# Mutations at the interface between a nanobody and a DUF4202 protein

The nanobody covers a largely helical surface of its target, a bacterial DUF4202 domain-containing protein, together with a neighbouring stretch of strand and loop. The helices present aromatic side chains among several lysines and arginines.

Target sequence: MTSSRLTAVLCAIDKINSEDPNQTLVNGHPQANELLYGQYMTSCLEQYFPQSNELLQIAVRAQHIKRWDLKRTEFDEGKAGYYQWRISQGKFHAELTKSLMLENDYSEHEAELTACILRKEQLKTNANTQTLEDVACLVFLQYYFDAFAAKYTEADNEAKIIRIVKKTWGKMSARGHEIALSLTLPNHLATLVGKALAD

Starting nanobody: QVQLQESGGGLVQAGGSLRLSCAASGSILNGLAVGWYRQAPGKQRELLASIDVRGKAEYADSVKDRFTISRDNAKNTVYLQINSLKPEDTAVYYCNSLDLEEDLDFDTYWGQGTQVTVSS

The two are predicted to dock like this:
């Protein structure tokens, strides 16, 4: 049973993300990308981590809140600019989510705990932060891996795909690995995952 | 640094056809997924068709019988063939490209748009 304050925050997140100008076609219907991402994150959490508390439910829905608004092009090219952009995104997502929570009857402490999860703080000691990472990795494998892999369809690019799968695998907990192995993937993707794990 | 330029719009009578082009400079579209969108006055921009790097096309239900997206990697160009045009297809048409990076980070690039006006 979802509480009224939880529903209000999730609806506020969705209202914001419905404005994403970038879209994907789902069954012939355009969907705002970050709205769709939040829905996939929540569905994954509900299916595989059904006892998750309200703060984690908010965090997974808000992971990419308004992500398109802080553009990569506002930051310097190269790795240093990329890391600055990533840090700024995490801070932006966390602060916007805190604001929505404070407007909807969550305490400052609850909002800050959620912000810590969104910034991926204390990954080694905070089970909620690890679960967020597991969910993000599972959503990537299930919904985004095919589009990513398509960039690297030539044989000499396969090693790059395998490296990314290994990186994704290394971020997940043992529970995340069990779930990932249970996913039904298209055959060509399952083959790439198998190669990455055998190595 | 990717710059996209749409072309091929114009005034056409209902039932007519146009071929829109999305050409890139500063980078190669070959490694990028491309989408065609439109925006009618007072409405939100909507995705009509997309094509991935392998040439797999997807279409919105509203246009799938009338529109065809294709890519010509040798010319660094993506096309949208728009047939059986109706006055309600009047809009500015935009192309967009997506460069998916590691860790689900990606850059998006938009063109400036090309006007399509369909008269009855």
């Amino acid at each position: 049973m979802t509480s009224s304050r939880l529903t209000a925050v999730l609806c506020a997140i969705d209202k914001i993300n419905s404005e994403d100008p970038n879209q994907t076609l789902v069954n012939g219907h355009p969907q705002a990308n970050e709205l769709l991402y939040g829905q996939y994150m929540t569905s994954c959490l509900e299916q595989y981590f059904p006892q998750s508390n309200e703060l984690l439910q908010i965090a997974v829905r808000a992971q990419h809140i308004k992500r398109w608004d802080l553009k990569r092009t506002e930051f310097d090219e190269g790795k240093a600019g990329y890391y600055q952009w990533r840090i700024s995104q995490g801070k932006f997502h966390a602060e916007l989510t805190k604001s929505l929570m404070l407007e909807n009857d969550y305490s400052e402490h609850e909002a800050e705990l959620t912000a810590c999860i969104l910034r991926k703080e204390q990954l080694k000691t905070n089970a909620n932060t690890q679960t967020l990472e597991d969910v993000a990795c599972l959503v990537f494998l299930q919904y985004y891996f095919d589009a990513f892999a398509a960039k690297y369809t030539e044989a000499d690019n396969e090693a790059k795909i395998i490296r990314i799968v290994k990186k994704t695998w290394g971020k997940m907990s043992a529970r995340g690995h069990e779930i990932a192995l249970s996913l039904t993937l298209p055959n060509h993707l399952a083959t790439l995952v198998g190669k990455a794990l055998a190595d | 640094q990717v710059q996209l330029q749409e072309s091929g719009g114009g005034l056409v009578q209902a039932g007519g056809s146009l071929r829109l082009s999305c050409a890139a400079s500063g980078s190669i579209l070959n490694g990028l997924a491309v989408g065609w969108y439109r925006q009618a006055p007072g409405k939100q921009r909507e995705l009509l068709a997309s094509i991935d790097v392998r040439g797999k096309a997807e279409y919105a239900d509203s246009v799938k019988d009338r529109f065809t997206i294709s890519r010509d990697n040798a010319k660094n160009t993506v096309y949208l063939q728009i047939n059986s045009l109706k006055p309600e297809d009047t809009a500015v048409y935009y192309c967009n490209s997506l460069d998916l990076e590691e860790d689900l980070d990606f850059d998006t690039y938009w063109g400036q748009g090309t006007q399509v006006t369909v008269s009855s």

Numbering is sequential along each chain and follows no antibody scheme. The binder's framework lies against target residues P21 to G28, its CDR2 loop reaches D146 and A150, and its acidic CDR3 loop meets the aromatic and basic residues. All structures and outcomes described here come from computation, with no experimental test. Each variant carries one mutation in the binder and is compared with the parent, the best design up to that point.

## Y59R

Y59, in CDR2, only grazes target residues L25 and G28. With arginine in its place, the variant ranks level with the parent and is not retained. The new side chain is just as peripheral, which probably explains why the added charge matters so little.

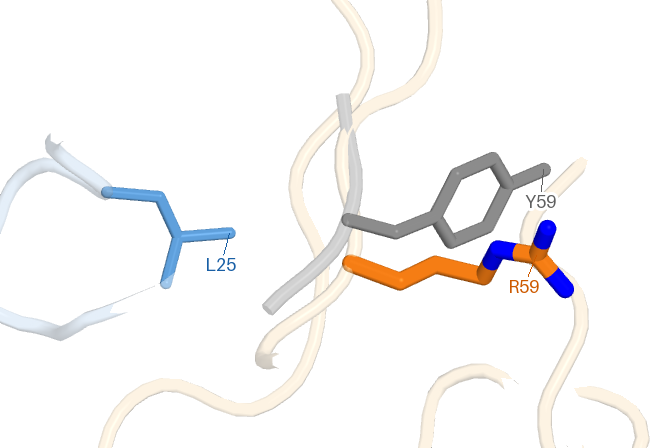
Y59R beside target L25, with the old side chain in gray, the new one in orange and target residues in blue. Only one of the repeated predictions is pictured each time, with dashes for its possible hydrogen bonds; the text counts only contacts that most of the models share.

## V53P

V53, also in CDR2, rests on target A150. The proline variant is superior by the score and becomes the parent. P53 keeps the A150 contact and also packs against target K151. Its compact ring may fit this helix surface better, and its restricted backbone may steady the loop.

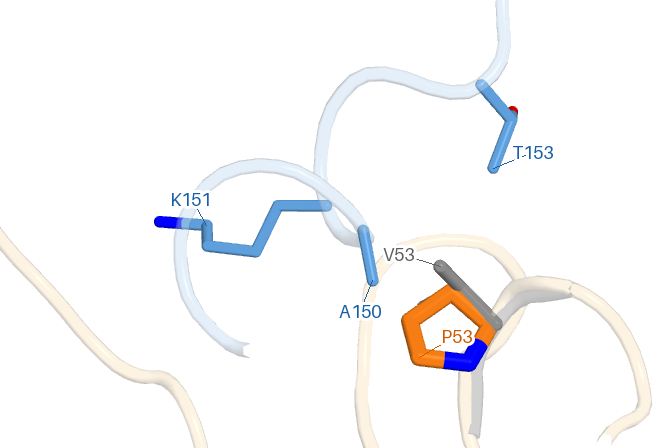
V53P with target A150, K151 and T153.

## E58A

In the parent, CDR2 residue E58 makes only marginal contact with target L25. Truncation to alanine leaves predicted binding essentially unchanged, so glutamate stays. A58 does pack on L25, but this small hydrophobic contact seems to offer no net advantage.

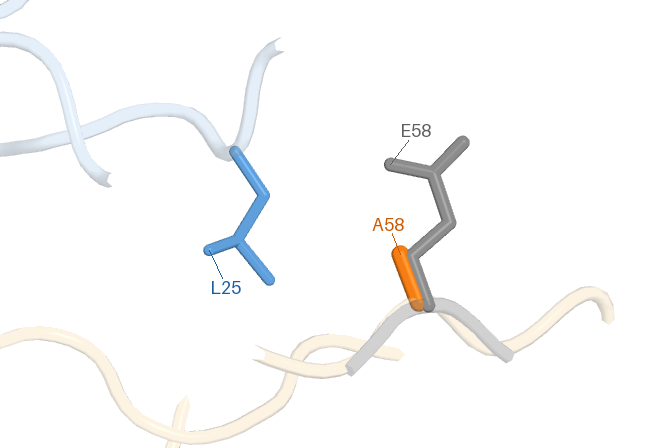
E58A next to target L25.

## S50D

S50 is a small polar CDR2 residue at the fringe of target L25. Aspartate here is predicted to diminish binding and is discarded. D50 hardly touches L25 either, while binder W110 loses its packing on target P21. A larger, charged group beside a leucine may disturb how the framework sits.

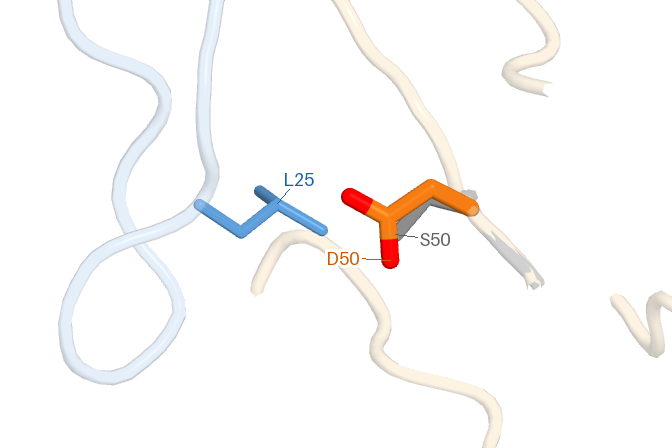
S50D next to target L25.

## L100I

L100, in CDR3, packs on target A147 and F148, and its backbone hydrogen-bonds to K151. The isoleucine variant scores about the same, and leucine is kept. I100 reproduces all of these contacts, although binder D107 leaves target R72. The patch appears to accept either branched hydrophobic shape.

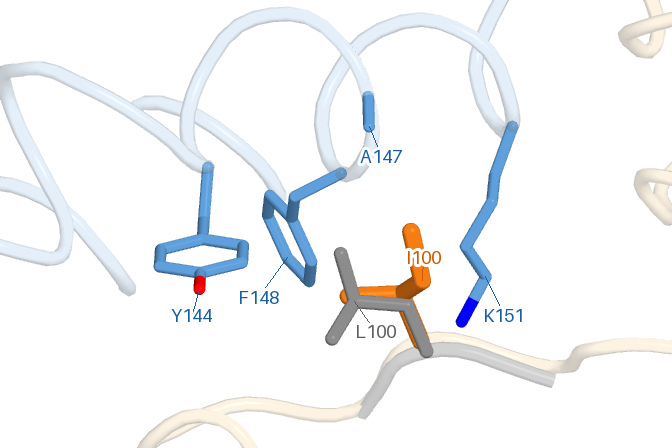
L100I among target Y144, A147, F148 and K151.

## D105N

CDR3 residue D105 forms salt bridges with target R67 and R86, hydrogen-bonds to Y82, and packs on Y82, W85 and R86. Its neutral counterpart, asparagine, ranks neither higher nor lower and is not adopted. N105 hydrogen-bonds to R67 and Y82 and still packs on W85, and binder E58 gains contact with target L25. The two salt bridges seem less important than they look.

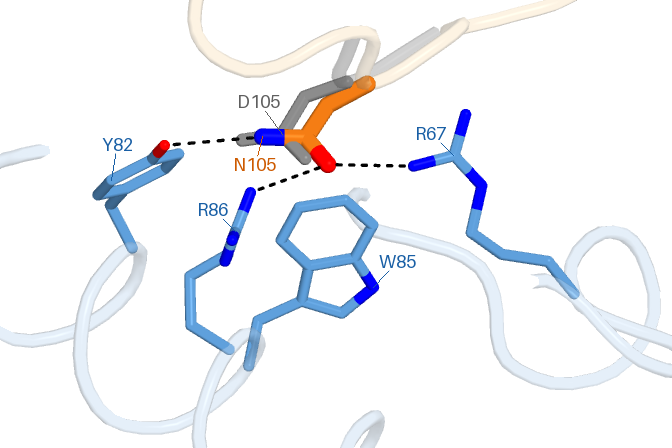
D105N among target R67, Y82, W85 and R86.

## S50I

This mutation replaces S50, which scarcely reaches target L25, with a branched hydrophobic residue. The variant is far inferior by the score and is dropped. No reliable binding pose emerges, so its contacts cannot be interpreted. Since both a charged and a nonpolar replacement fare poorly, the position may have little room for anything larger than serine.

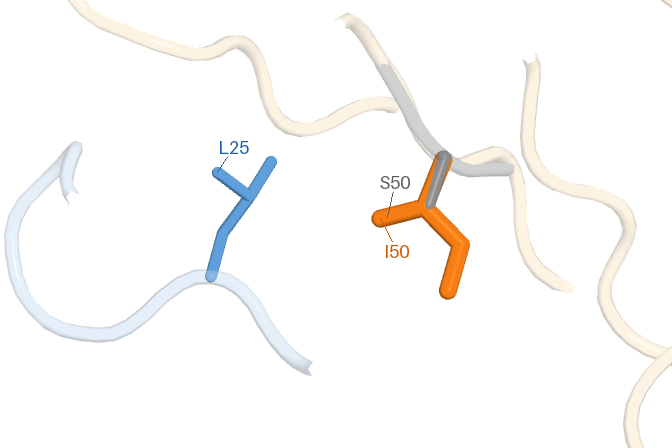
S50I laid onto the parent's pose, beside target L25.

## R54F

R54, in CDR2, forms a salt bridge with target D146 and lies against A150. Phenylalanine is predicted to diminish binding greatly, and the parent stands. The variant cannot be placed on the target with confidence. An aromatic ring offers no charge to pair with D146, which is a plausible cause.

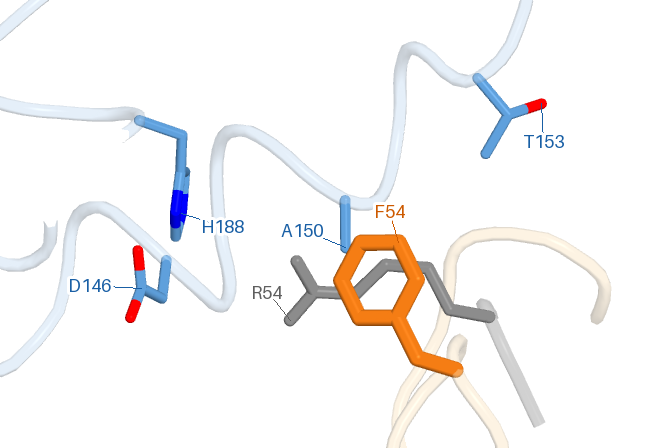
R54F with target D146, A150, T153 and H188.

## D105S

Serine shortens and neutralizes D105, the partner of target R67, Y82, W85 and R86. The ranking is virtually unmoved, and aspartate remains. S105 retains only the packing on W85. Nearby, binder E102 gains contact with target F148, and binder D103 engages Y82 while losing its salt bridge to K171. This rearrangement may compensate for the shorter side chain.

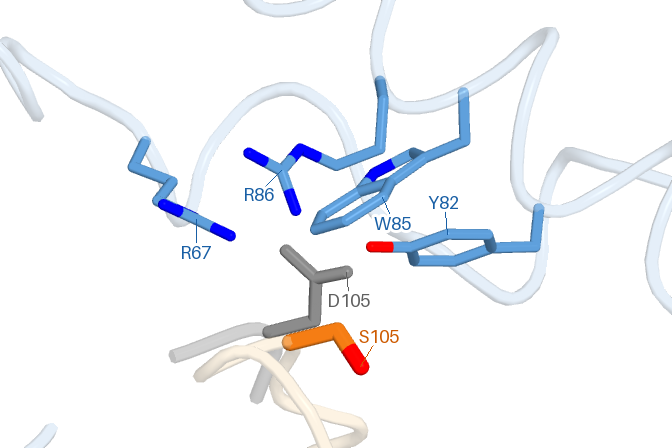
D105S among target R67, Y82, W85 and R86.

## L104G

L104, in CDR3, packs against the target's Y37, H64, F140 and Y144. Removing its side chain is predicted to boost binding, and this variant becomes the parent. G104 has little contact of its own, but its neighbours adjust: binder L100 now packs on target Y144, E101 packs on Y82, and D105 moves its hydrogen bond from Y82 to H64. Glycine probably gives the loop space or backbone freedom that outweighs the lost hydrophobic contacts.

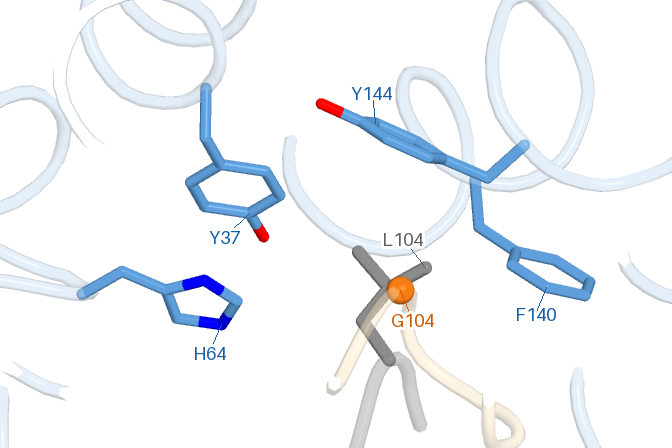
L104G among target Y37, H64, F140 and Y144.

## G104N

Asparagine is next placed at G104, which only brushes target H64, F140 and Y144. The variant ranks far lower, so glycine is kept. N104 packs on F140, but the binder loses contacts from L100 to target A147, D105 to H64, and Y109 to T73. As with leucine, a side chain here may hinder the loop's fit, and a polar amide may also be ill suited to the aromatic surroundings.

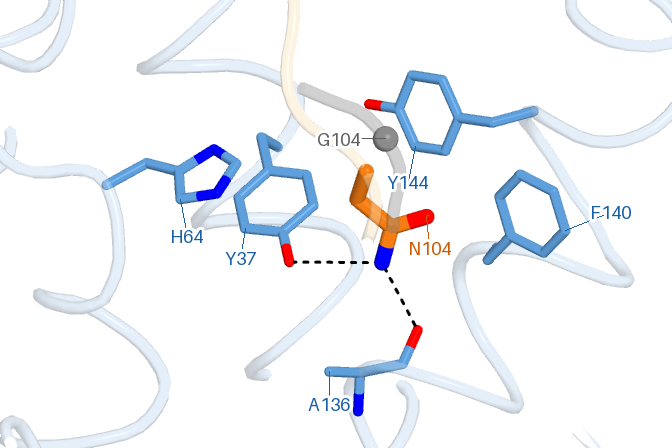
G104N among target Y37, H64, A136, F140 and Y144.

## R54L

Leucine substitutes an aliphatic group for R54, which pairs with target D146 and packs on A150. By the score, the result is much inferior, and it is set aside. L54 packs on A150 and T153 but cannot form the salt bridge. Together with R54F, this suggests that hydrophobic contact is no substitute for a positive charge facing D146.

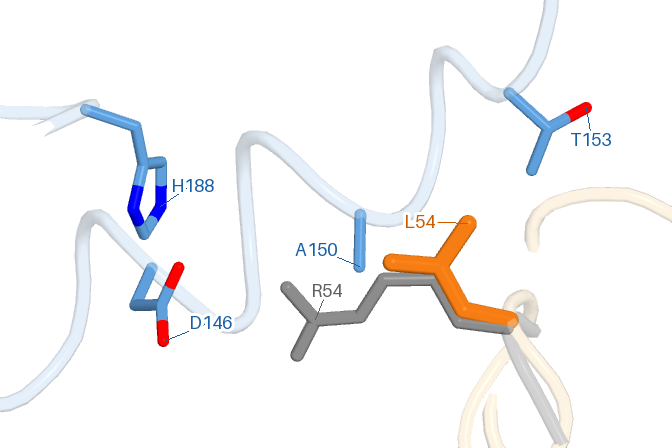
R54L with target D146, A150, T153 and H188.

## E102D

CDR3 residue E102 packs on target I164 and K167 and forms a salt bridge with that lysine. Aspartate, one methylene shorter, is predicted to diminish binding sharply and is not carried forward. D102 loses both partners and merely skirts target Y82 and F140. The binder also loses contacts from L100 to target Y144, D103 to K171, and D105 to H64. The shorter side chain may strand its charge near aromatic rings and unsettle the loop.

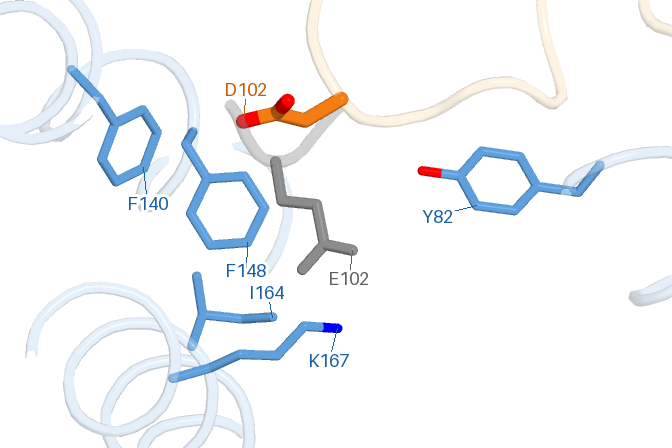
E102D among target Y82, F140, F148, I164 and K167.

## D103K

Lysine reverses the charge of CDR3 residue D103, which makes salt bridges with target R86 and K171. This variant ranks lower, leaving the parent in place. K103 packs on K171, but its positive charge lies close to both former partners. Replacing attraction with repulsion is the likely reason.

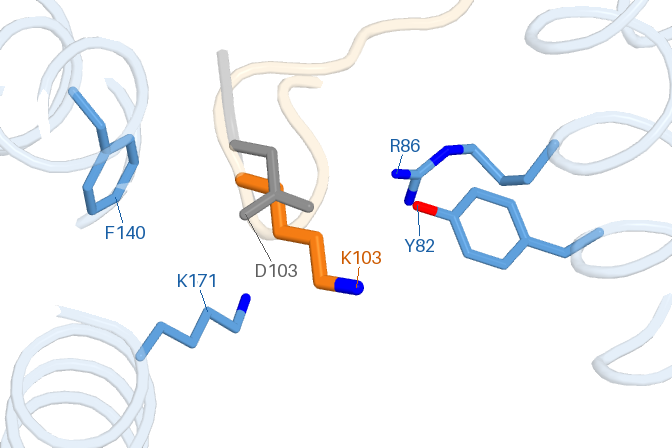
D103K among target Y82, R86, F140 and K171.

## F106L

F106, in CDR3, packs on target Y144. Leucine makes no appreciable difference to the score, and phenylalanine stays. L106 leaves Y144 and lightly touches target N33 and W85. Meanwhile, binder D105 moves its hydrogen bond from H64 to Y82 and stops packing on R67. The aromatic contact with Y144 appears dispensable in this background.

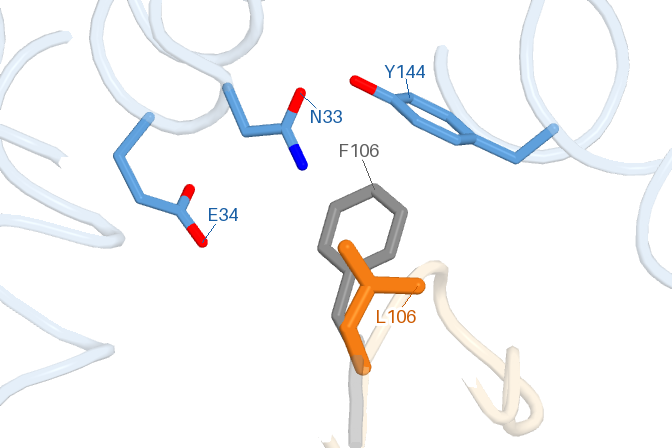
F106L with target N33, E34 and Y144.

## E102P

Proline removes the charge of E102, which meets target I164 and K167. Predicted binding is comparable to the parent's, and the mutation is not taken up. P102 gives up the salt bridge but packs on target F140, F148 and I164, and these nonpolar contacts may make up for it. Glutamate and proline both reach I164, whereas aspartate does not, so fit seems to matter more here than charge alone.

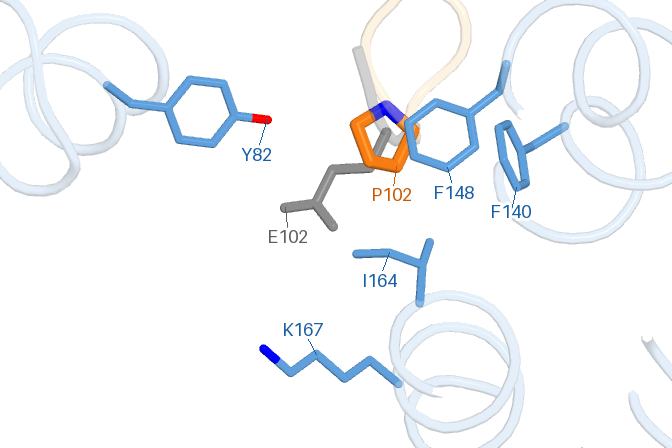
E102P among target Y82, F140, F148, I164 and K167.

## E101G

CDR3 residue E101 packs on target Y82 and has no salt bridge to the target. The glycine variant ranks higher and becomes the parent. G101 only grazes target F148, and binder D105 loses its hydrogen bond to H64, so the contacts do not explain the gain. Greater backbone freedom or the removal of an unpaired charge may be responsible.

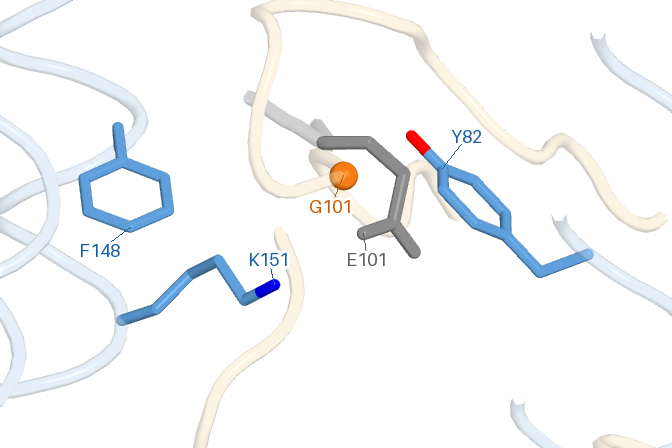
E101G with target Y82, F148 and K151.

## D105S revisited

Serine is now tried in the loop containing G101 and G104. Here D105 packs on target R67, W85 and R86, forms salt bridges with both arginines, and hydrogen-bonds to Y82. The variant again ranks alongside its parent, which is retained. S105 packs on and hydrogen-bonds to R67, while binder Q1 leaves target T73 and D103 loses its salt bridge to K171. Tolerance of a small neutral residue thus extends to both loop backgrounds.

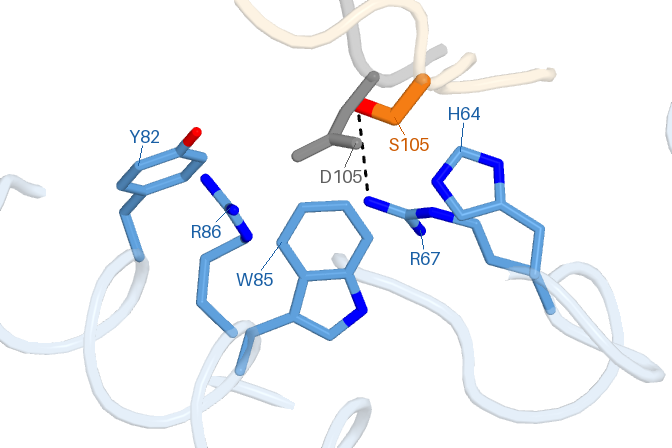
D105S among target H64, R67, Y82, W85 and R86.

## The resulting design

The best design overall combines V53P, L104G and E101G. It ranks far higher than the starting nanobody, and its interface is predicted with confidence.

Final sequence: QVQLQESGGGLVQAGGSLRLSCAASGSILNGLAVGWYRQAPGKQRELLASIDPRGKAEYADSVKDRFTISRDNAKNTVYLQINSLKPEDTAVYYCNSLDLGEDGDFDTYWGQGTQVTVSS

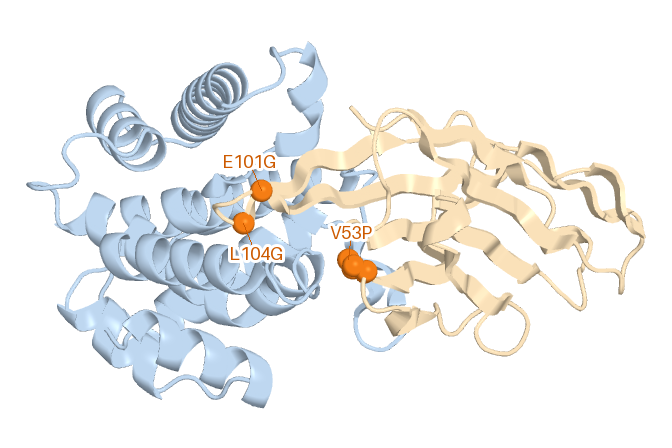
The final complex, with the target in pale blue, the binder in pale orange and the side chains that differ from the start as orange spheres.

## What the target favors in a binder

The predictions favor two electrostatic pairings above all: arginine at binder position 54 facing target D146, and aspartate at 103 facing R86 and K171. Position 102 suits a side chain that reaches target I164, either glutamate, which also pairs with K167, or proline, which packs on the nearby phenylalanines. Leucine or isoleucine at 100 covers target A147 and F148, and proline is preferred to valine at 53, against A150.

Glycine is favored at binder positions 101 and 104, even though it makes less direct contact. Position 105 accepts aspartate, asparagine or serine despite its basic surroundings, and the substitutions tried at 58, 59 and 106 have little effect.

The rest of the modelled interface was not varied, so its importance is uncertain. Binder Y37, R45, L47 and D61 hold the target's Q23 to G28 segment, D99 pairs with target K151, and N96, T108 and W110 hydrogen-bond to N22.

The predictions argue against replacing R54 with a hydrophobic residue, enlarging S50, shortening E102 to aspartate, placing a positive charge at 103, or filling position 104 with leucine or asparagine. They favor a binder with a few well-placed charges, compact nonpolar contacts, and a CDR3 loop with enough freedom to settle against the helices.